The starting design is a helical minibinder of 77 residues, set against a CubicO group peptidase (beta-lactamase class C family) from Micromonosporaceae.

Target sequence: MPEIEGFSGVVTLTRAGRPVTSVTGGGCTPTTPFQIASVSKNFASTLTMMLVEEGLLDLHEPLDHWLPEAPRSWHALSLHHLLSNTSGIGHWTDVPGMDPFVPATRDERLELVLRAPLQSEPGRQFRYSSPAFILVGVVAERATGSPYGKLLAERILQPLGLTRTASGIRPPDAAPGHRAGKPVEPWDVASMIGSGDLCSTAEDLVAYARAVEDGGLVSPASLALMRTRHSTFIEPDRTPDGRLEVTGYGYGHYVGTFDGRPAALHTGDNPGYRSLVGWLPDGVGIVALSNEDSVRWEDVLARVL

Starting design: MKVKDFTPEEIKEFFEEFEKLDRDFSTMGEFEAKQYFLQKGYTPEEFEEMEELYYEMLELYLEIIDYYEEEKRRRRR

The predicted pose of the binder on its target:
């Protein structure tokens, strides 16, 4: 495992779900908590599929079944569209009145999303949307009668022993976030259930990623559906070395190829934090966390793979 | 160009422009940002140029913050 000069965070490579090496820097260890930002969407998608398997949710039922307050323009929307980033619901800056840097409750954010016009027709194109994943979290709450964080803990975190992973709570020993080497105020992520609400550790994410891959959480059929390209990028996104190509999005997974063979991953980007979880060919996995938001995963991947 | 050579109006305008771009780049990752701006009509080359501009503006933004923090300390001493 090569060293990454100046790196602050943790990179863990796995084979068949077992750690084979870790690179650490900036006083971080595999048990140091970080905000993981949009890697949270992978957890939300997994939880949703678990509820689908239990018969509590249906991917294609109209959203207004769970959200009677939804506007009429959403009549064609379903969980499938939210999970695949094809709903047409805009990202933060596309929602009038929405500012993720200004504290708000989850319900205040939901109200704004419900009033925002769709940016595109449902099902037509990929459009990344954190507000759409807040709705995934809300639908899960309404289907079960349980708060999202409790539901996540009972169905995923506790059974896997992920004791340093939590929704909306920042542990006191969390790595302080940085931008260009300067401390930054972390986002208050409690309002971002489903989309970017989790803190976690490299150790917990390794265990989580293994459980996703080996059938510990969802059936092989559900995992295959989660890794099906339900929406396609306008143009593939490639790392400079050409080894990783991302072509679209499944359910809470970016999908593409690594060295020409199927791969899946998700990244996370909050002020002060960057995260990556990857499922690569030949049973290779990667978990990478940094408390410096200038980190570019394309550079890290080139050095460690 | 030195930070002290900017007028208060120029600094305000720069911060307003930087913050608009920063809200997009700080809330989206590598894959999200590229696809988002391509959907707005940018070419891949235009996105790359804008991304470079964003990081240059971030550097200047941080220099301006450092300048005013240093001025506060200097005036108290």
């Amino acid at each position: 495992m090569p060293e990454i000069e100046g790196f602050s965070g943790v990179v863990t490579l796995t084979r068949a779900g077992r750690p084979v090496t870790s690179v650490t820097g900036g006083g971080c260890t595999p048990t140091t908590p970080f905000q993981i930002a949009s890697v949270s969407k992978n957890f939300a998608s997994t939880l949703t599929m678990m509820l689908v398997e239990e018969g509590l949710l249906d991917l294609h039922e109209p959203l207004d079944h769970w959200l009677p307050e939804a506007p009429r323009s959403w009549h064609a929307l379903s969980l499938h569209h939210l999970l695949s980033n094809t709903s047409g619901i805009g990202h933060w800056t596309d929602v009038p009145g929405m500012d993720p840097f200004v504290p708000a409750t989850r319900d205040e954010r939901l109200e704004l999303v419900l009033r925002a016009p769709l940016q595109s027709e449902p099902g037509r194109q990929f459009r990344y949307s954190s507000p759409a994943f807040i709705l995934v979290g809300v639908v899960a709450e309404r289907a079960t009668g349980s708060p999202y964080g409790k539901l996540l803990a009972e169905r995923i975190l506790q059974p896997l022993g992920l004791t340093r992973t939590a929704s909306g709570i920042r542990p006191p020993d969390a790595a302080p976030g940085h931008r260009a080497g300067k401390p930054v105020e972390p986002w208050d992520v409690a309002s971002m259930i489903g989309s970017g609400d989790l803190c976690s550790t490299a150790e917990d994410l390794v265990a989580y990623a293994r459980a996703v891959e080996d059938g510990g959480l969802v059936s092989p059929a559900s995992l295959a559906l989660m890794r099906t390209r339900h929406s396609t990028f306008i143009e593939p996104d490639r790392t400079p070395d050409g080894r990783l190509e991302v072509t679209g999005y499944g359910y809470g997974h970016y999908v593409g190829t690594f060295d020409g063979r199927p791969a899946a991953l998700h990244t996370g980007d909050n002020p002060g934090y960057r995260s990556l979880v990857g499922w690569l060919p030949d049973g290779v996995g990667i978990v990478a966390l940094s408390n410096e938001d200038s980190v570019r995963w394309e550079d890290v991947l080139a050095r460690v793979l | 160009m030195k930070v002290k050579d900017f007028t208060p109006e120029e600094i305000k305008e720069f911060f307003e422009e930087f913050e608009k771009l920063d809200r997009d780049f700080s809330t989206m990752g590598e894959f999200e940002a590229k696809q988002y701006f391509l959907q707005k009509g940018y070419t891949p080359e235009e996105f790359e140029e804008m991304e470079e501009l964003y990081y240059e503006m971030l550097e200047l933004y941080l220099e301006i913050i450092d300048y005013y923090e240093e001025e506060k300390r200097r005036r108290r001493r």

The binder's first helix lies against the target's Trp92, Phe101 and Trp187, its second against Phe126, Phe233 and Ile234, and its third against Arg179 and Lys182. All structures and binding outcomes here are predictions from modeled complexes, not measurements. Throughout, replaced residues belong to the binder and their contact partners to the target.

## Mutant 1: S26N, Q35R, Y55F

Gln35, in helix 2, rests on Phe126 and Phe233 and hydrogen-bonds to the backbone of Ile234 and Glu235. Ser26 grazes Phe101 and Arg179, and Tyr55 grazes Arg296. The mutant is predicted to bind worse and is dropped. Asn26 hydrogen-bonds to Arg179, while Arg35 gains a salt bridge to Asp237 but loses the Ile234 bond, possibly a poor trade.

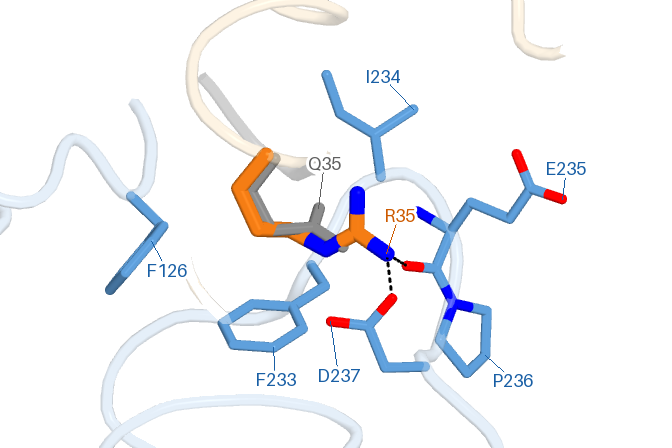
Q35R beside target Phe126, Phe233, Ile234 and Asp237, with the old side chain gray, the new one orange and target residues blue. Each close-up shows one of several predicted models, with close polar atoms joined by dashes; the text follows the consensus of the predictions, so the two can differ.

## Mutant 2: E30D, Y36F, Q39M, E51T

In helix 2, Glu30 pairs with Arg296, Tyr36 hydrogen-bonds to Asp94, and Gln39 to the Phe126 backbone; Glu51 has no steady partner. The mutant is predicted to associate about as readily as the best design so far. Asp30 keeps the salt bridge, and Met39's packing on Gln125, Arg127 and Ile234 may offset the lost hydrogen bonds.

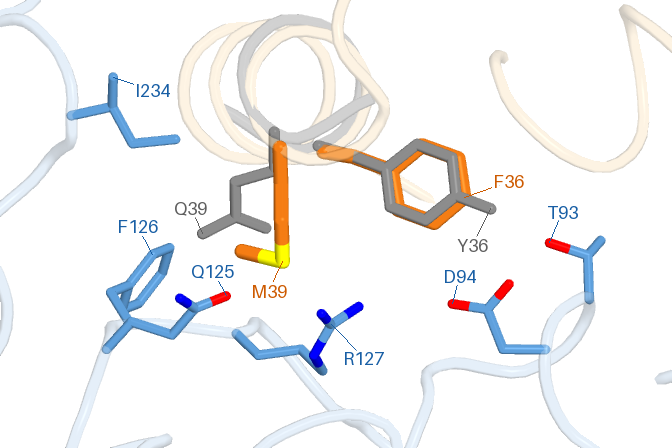
Q39M and Y36F with target Asp94, Gln125, Arg127 and Ile234.

## Mutant 3: K34N

Lys34, in helix 2, only brushes Pro236 and Asp237. The mutant is expected to engage the target about as strongly as the best design so far. Asn34 also brushes Asp237, suggesting that the lysine's charge contributes little.

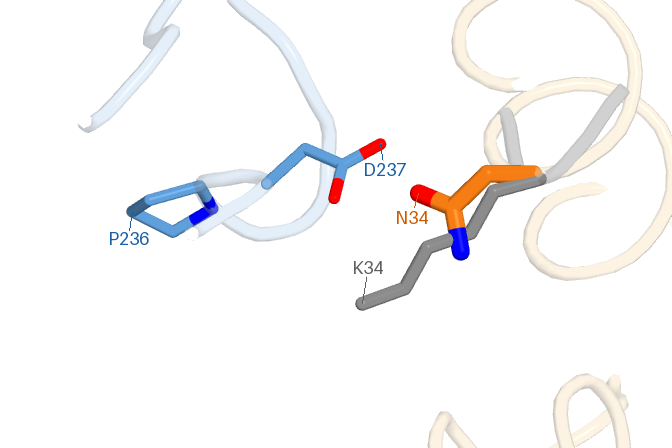
K34N near target Pro236 and Asp237.

## Mutant 4: E51L

Glu51, in helix 3, makes no lasting target contact. The predicted effect on binding is essentially null. Leu51 finds no partner either, so its hydrophobic surface probably goes unused.

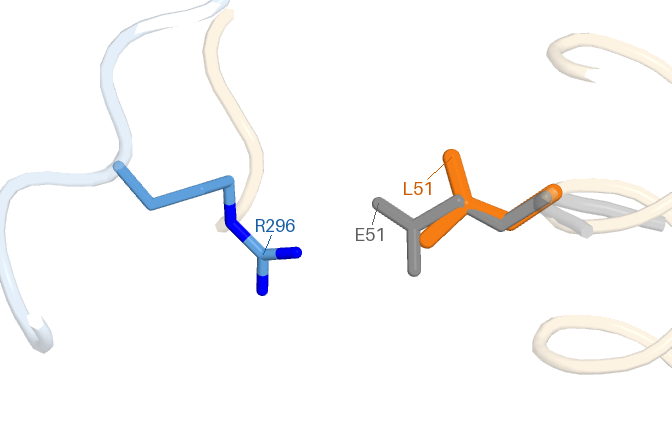
E51L near target Arg296.

## Mutant 5: L58G

Leu58, in helix 3, leans on Arg179. For predicted binding, L58G is neutral. Glycine gives up the contact, which apparently matters little.

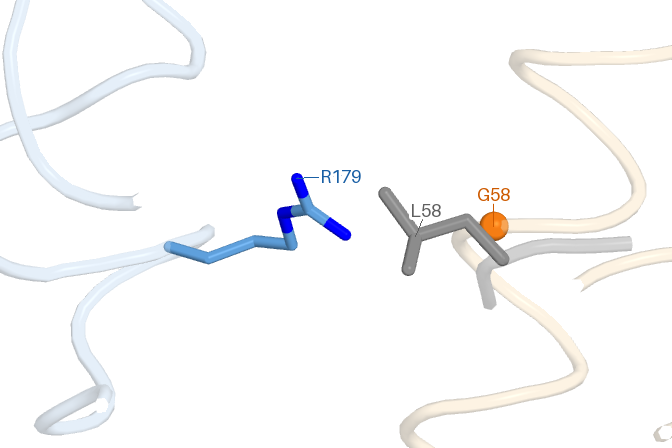
L58G beside target Arg179.

## Mutant 6: M28S, Q35G, L38A, D66G

Met28 rests on His91, Gln35 bonds to the Ile234 and Glu235 backbone, Leu38 covers Ile234, and Asp66 pairs with Lys182. The mutant shows a large predicted loss in affinity. No reliable binding arrangement emerges, plausibly because several contacts are cut at once and glycines weaken the helices.

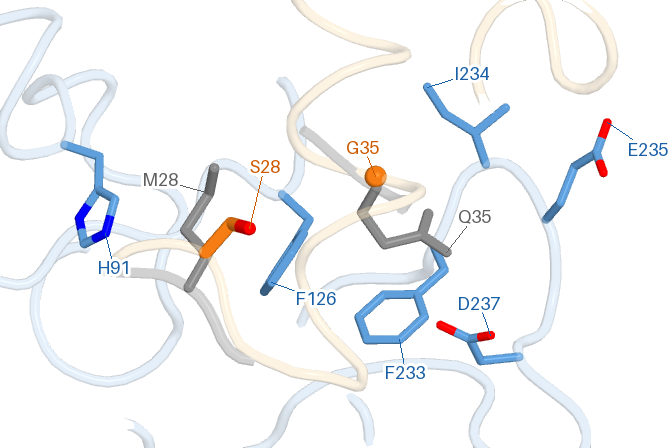
Q35G and M28S with target His91, Phe126, Phe233 and Ile234.

## Mutant 7: M28H

Met28 lies on His91 from the loop between the binder's first two helices. The prediction is no real gain or loss in binding. His28 lies on the same ring, apparently an adequate substitute.

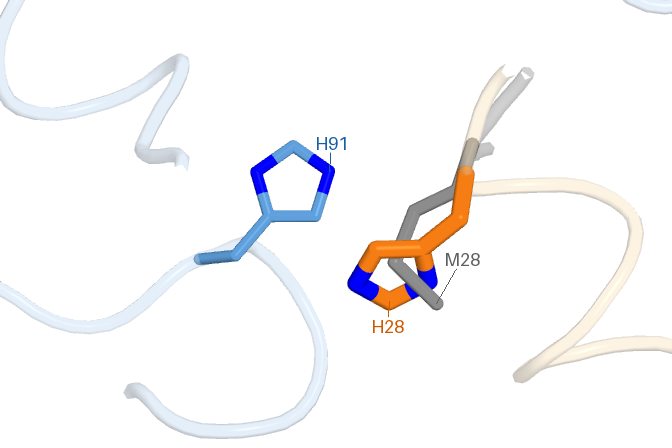
M28H against target His91.

## Mutant 8: M28T

The methionine on His91 now becomes a shorter, branched residue. The mutant is expected to associate about as readily as the best design so far. Thr28 scarcely reaches His91, so close packing here seems dispensable.

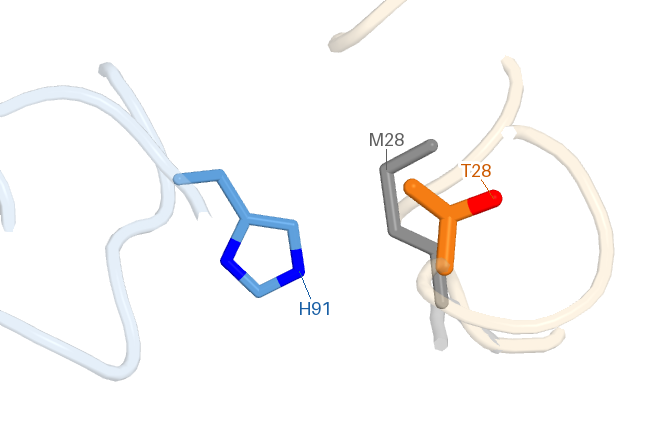
M28T beside target His91.

## Mutant 9: L62G

Leu62, in helix 3, skims Ala180 and Lys182. The mutant is predicted to engage the target more strongly than the best design so far, and takes its place. Gly62 is equally peripheral, so its own contacts do not explain the gain. Removing bulk may let helix 3 settle, since the binder's Pro44 now meets Glu235 and its Leu58 meets Ser294.

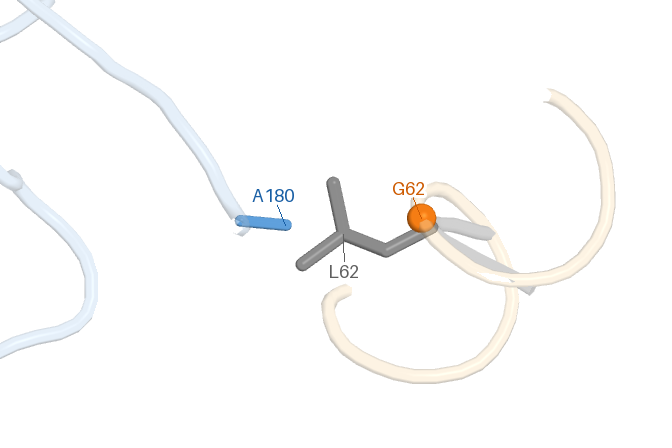
L62G near target Ala180, with the old binder laid onto the new pose.

## Mutant 10: R23A, L58F, I65V

Arg23, in helix 1, pairs with Asp99 and lies on Phe101. Leu58 contacts Arg179, Ala180 and Ser294, and Ile65 contacts Lys182. The predicted effect on binding is unfavorable. Phe58 remains in contact, but Ala23 forfeits the salt bridge and close packing, and Val65 falls short of Lys182. Either truncation could be responsible.

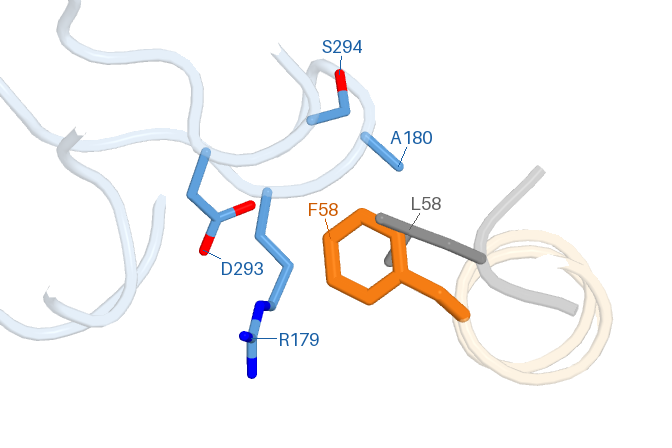
L58F among target Arg179, Ala180, Asp293 and Ser294.

## Mutant 11: F31Q, Y36A, Y55L

Phe31, in helix 2, nestles among Phe233, Asp237, Val246, Tyr254, Leu265 and Thr267. Tyr36 bonds to Asp94, and Tyr55 lies against Arg296. For predicted binding, the combination is detrimental. Gln31 retains only Asp237 and Tyr254, while Ala36 and Leu55 lose their partners. A polar amide probably suits this largely hydrophobic pocket poorly, though the removal of three rings together obscures the cause.

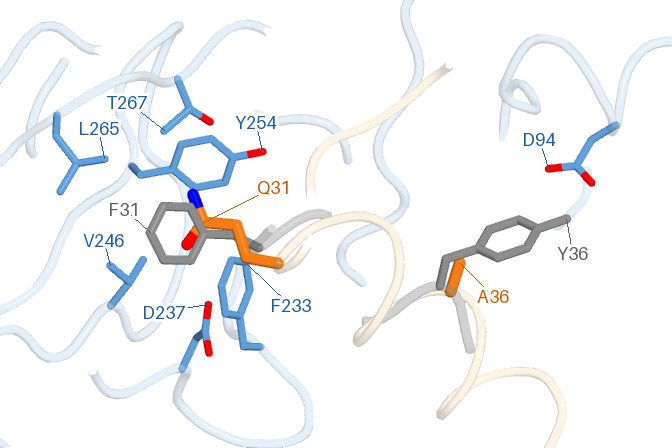
F31Q and Y36A with target Asp94, Phe233, Val246, Tyr254 and Leu265.

## Mutant 12: L58K

Leu58 sits against Arg179, Ala180 and Ser294. After L58K, predicted affinity is roughly level with the best design so far. Lys58 forms a salt bridge and a backbone hydrogen bond with Asp293, but repulsion from Arg179 and Arg274 may cancel the benefit.

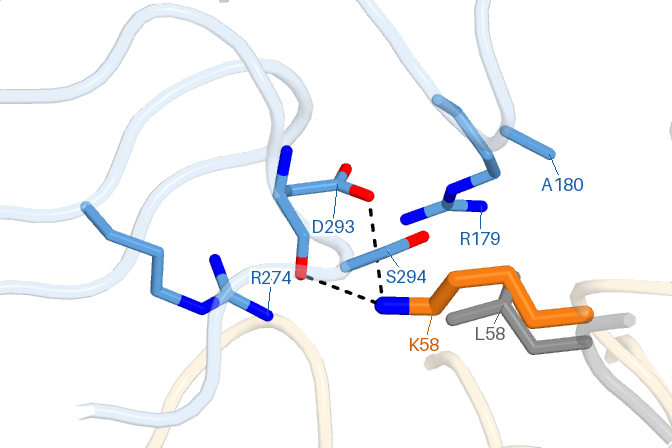
L58K among target Arg179, Arg274 and Asp293.

## Mutant 13: E30L, E52A, Y54L, L58K

Glu30 hydrogen-bonds to the Trp297 backbone, Glu52 grazes Arg296, Tyr54 grazes Arg179, and Leu58 occupies the site just described. The mutant is predicted to bind worse and is set aside. Lys58 again pairs with Asp293, Leu30 loses the hydrogen bond, and Ala52 and Leu54 touch nothing steadily. Since L58K alone is neutral, the cost likely comes from the other replacements, which remove polar groups near charged target residues.

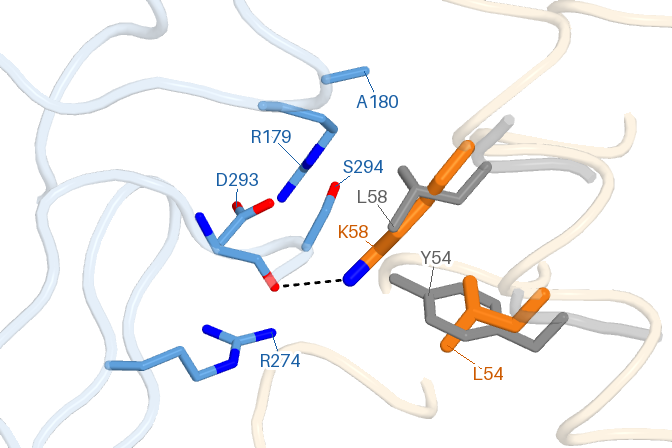
L58K and Y54L near target Arg179, Arg274 and Asp293.

## Mutant 14: T27I, Q39L, L58K

Thr27, at the end of helix 1, lies against Trp92, Phe101 and Trp187. Gln39 hydrogen-bonds to Gln125 and the Phe126 backbone, and Leu58 adjoins Ser294. The mutant is predicted to associate more readily than the best design so far, and all three replacements are kept. Ile27 adds packing on His91, Leu39 lies on Arg127 and Ile234, and Lys58 pairs with Asp293. Swapping a hydroxyl for hydrocarbon among aromatic rings is a plausible source of the gain, although T27I is not tested alone.

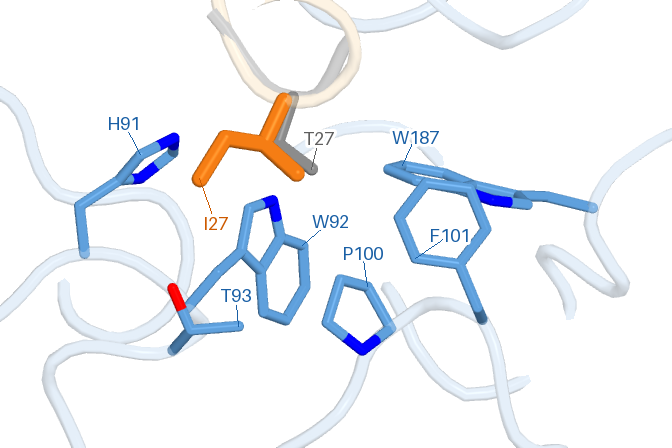
T27I among target His91, Trp92, Phe101 and Trp187.

## Mutant 15: F18L, E51Y, Y55F, Y61W

Phe18, in helix 1, has no steady partner. In helix 3, Glu51 now pairs with Arg296, Tyr55 lies against that arginine, and Tyr61 brushes Ala180. The mutant is expected to engage the target more strongly than the best design so far, and is carried forward. Trp61 spreads over Arg179, Ala180 and Lys182, and Phe55 covers Ser294 and Arg296; Leu18 and Tyr51 make only glancing contact. Broad rings against long basic side chains may outweigh the lost salt bridge, though no single replacement can be credited.

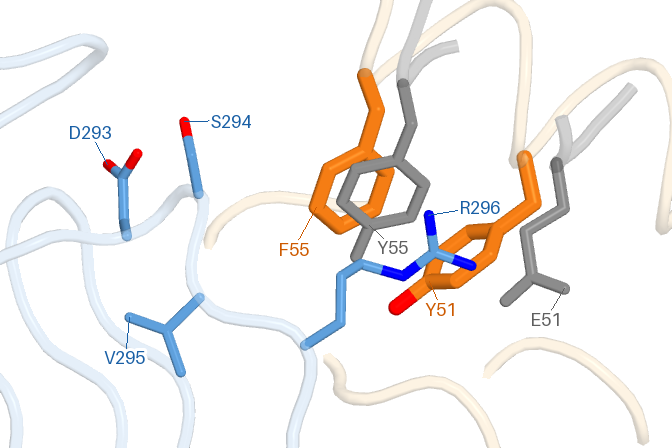
Y55F and E51Y beside target Ser294 and Arg296.

## Mutant 16: L18Y, E30Q, Q35F, I65G

Leu18 grazes Arg179, Glu30 sits near the like-charged Asp237 and Glu298, Gln35 bonds to the Ile234 and Glu235 backbone, and Ile65 rests on Lys182. The predicted effect on binding is strongly unfavorable. No dependable pose is found, so the cause is uncertain, but phenylalanine cannot supply Gln35's side-chain hydrogen bonds and glycine cannot supply Ile65's packing.

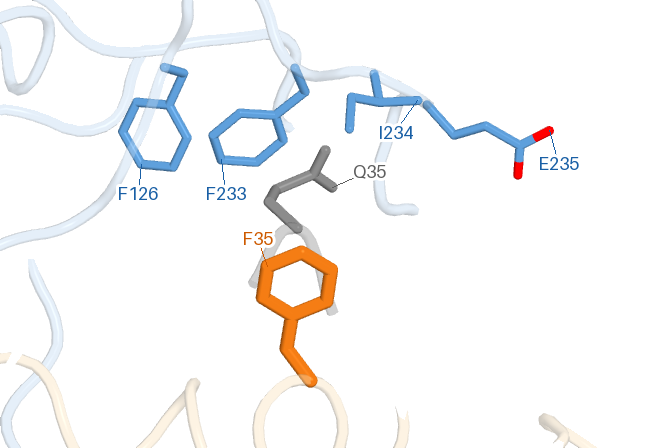
Q35F with target Phe126, Phe233, Ile234 and Glu235, the mutant laid onto the earlier design's pose.

## Final design and target preferences

The best design overall is mutant 15, carrying F18L, T27I, Q39L, E51Y, Y55F, L58K, Y61W and L62G. It is predicted to bind far better than the starting design, with a confidently modeled interface.

Final design: MKVKDFTPEEIKEFFEELEKLDRDFSIMGEFEAKQYFLLKGYTPEEFEEMYELYFEMKELWGEIIDYYEEEKRRRRR

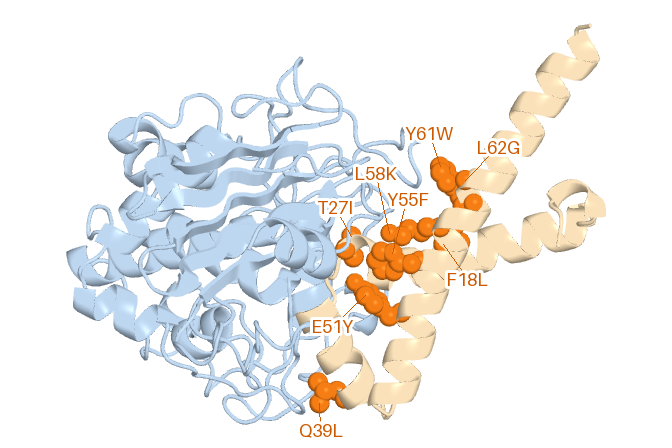
The final complex, with the target pale blue, the binder pale orange and side chains that differ from the start as orange spheres.

The predictions favor a hydrophobic residue at binder position 27 against the target's Trp92, Phe101 and Trp187, phenylalanine at 31 in the pocket lined by Phe233, Val246 and Leu265, and glutamine at 35 to bond with the Ile234 and Glu235 backbone. Every mutant that replaces Gln35 fares worse, although each carries other replacements too.

Around this core, the favored design places the binder's Arg23 against Asp99, Tyr36 against Asp94 and Leu39 against Ile234. Along helix 3, it uses aromatic rings at 55 and 61 and isoleucine at 65 to cover the target's Arg296, Arg179 and Lys182. Glycine at 62 is the only replacement predicted to help on its own, while binder positions 28, 34, 51 and 58 tolerate the single replacements tried. The predictions argue against polar residues in the hydrophobic sites, stripping polar groups near the target's charges, and shortening several contacting side chains at once.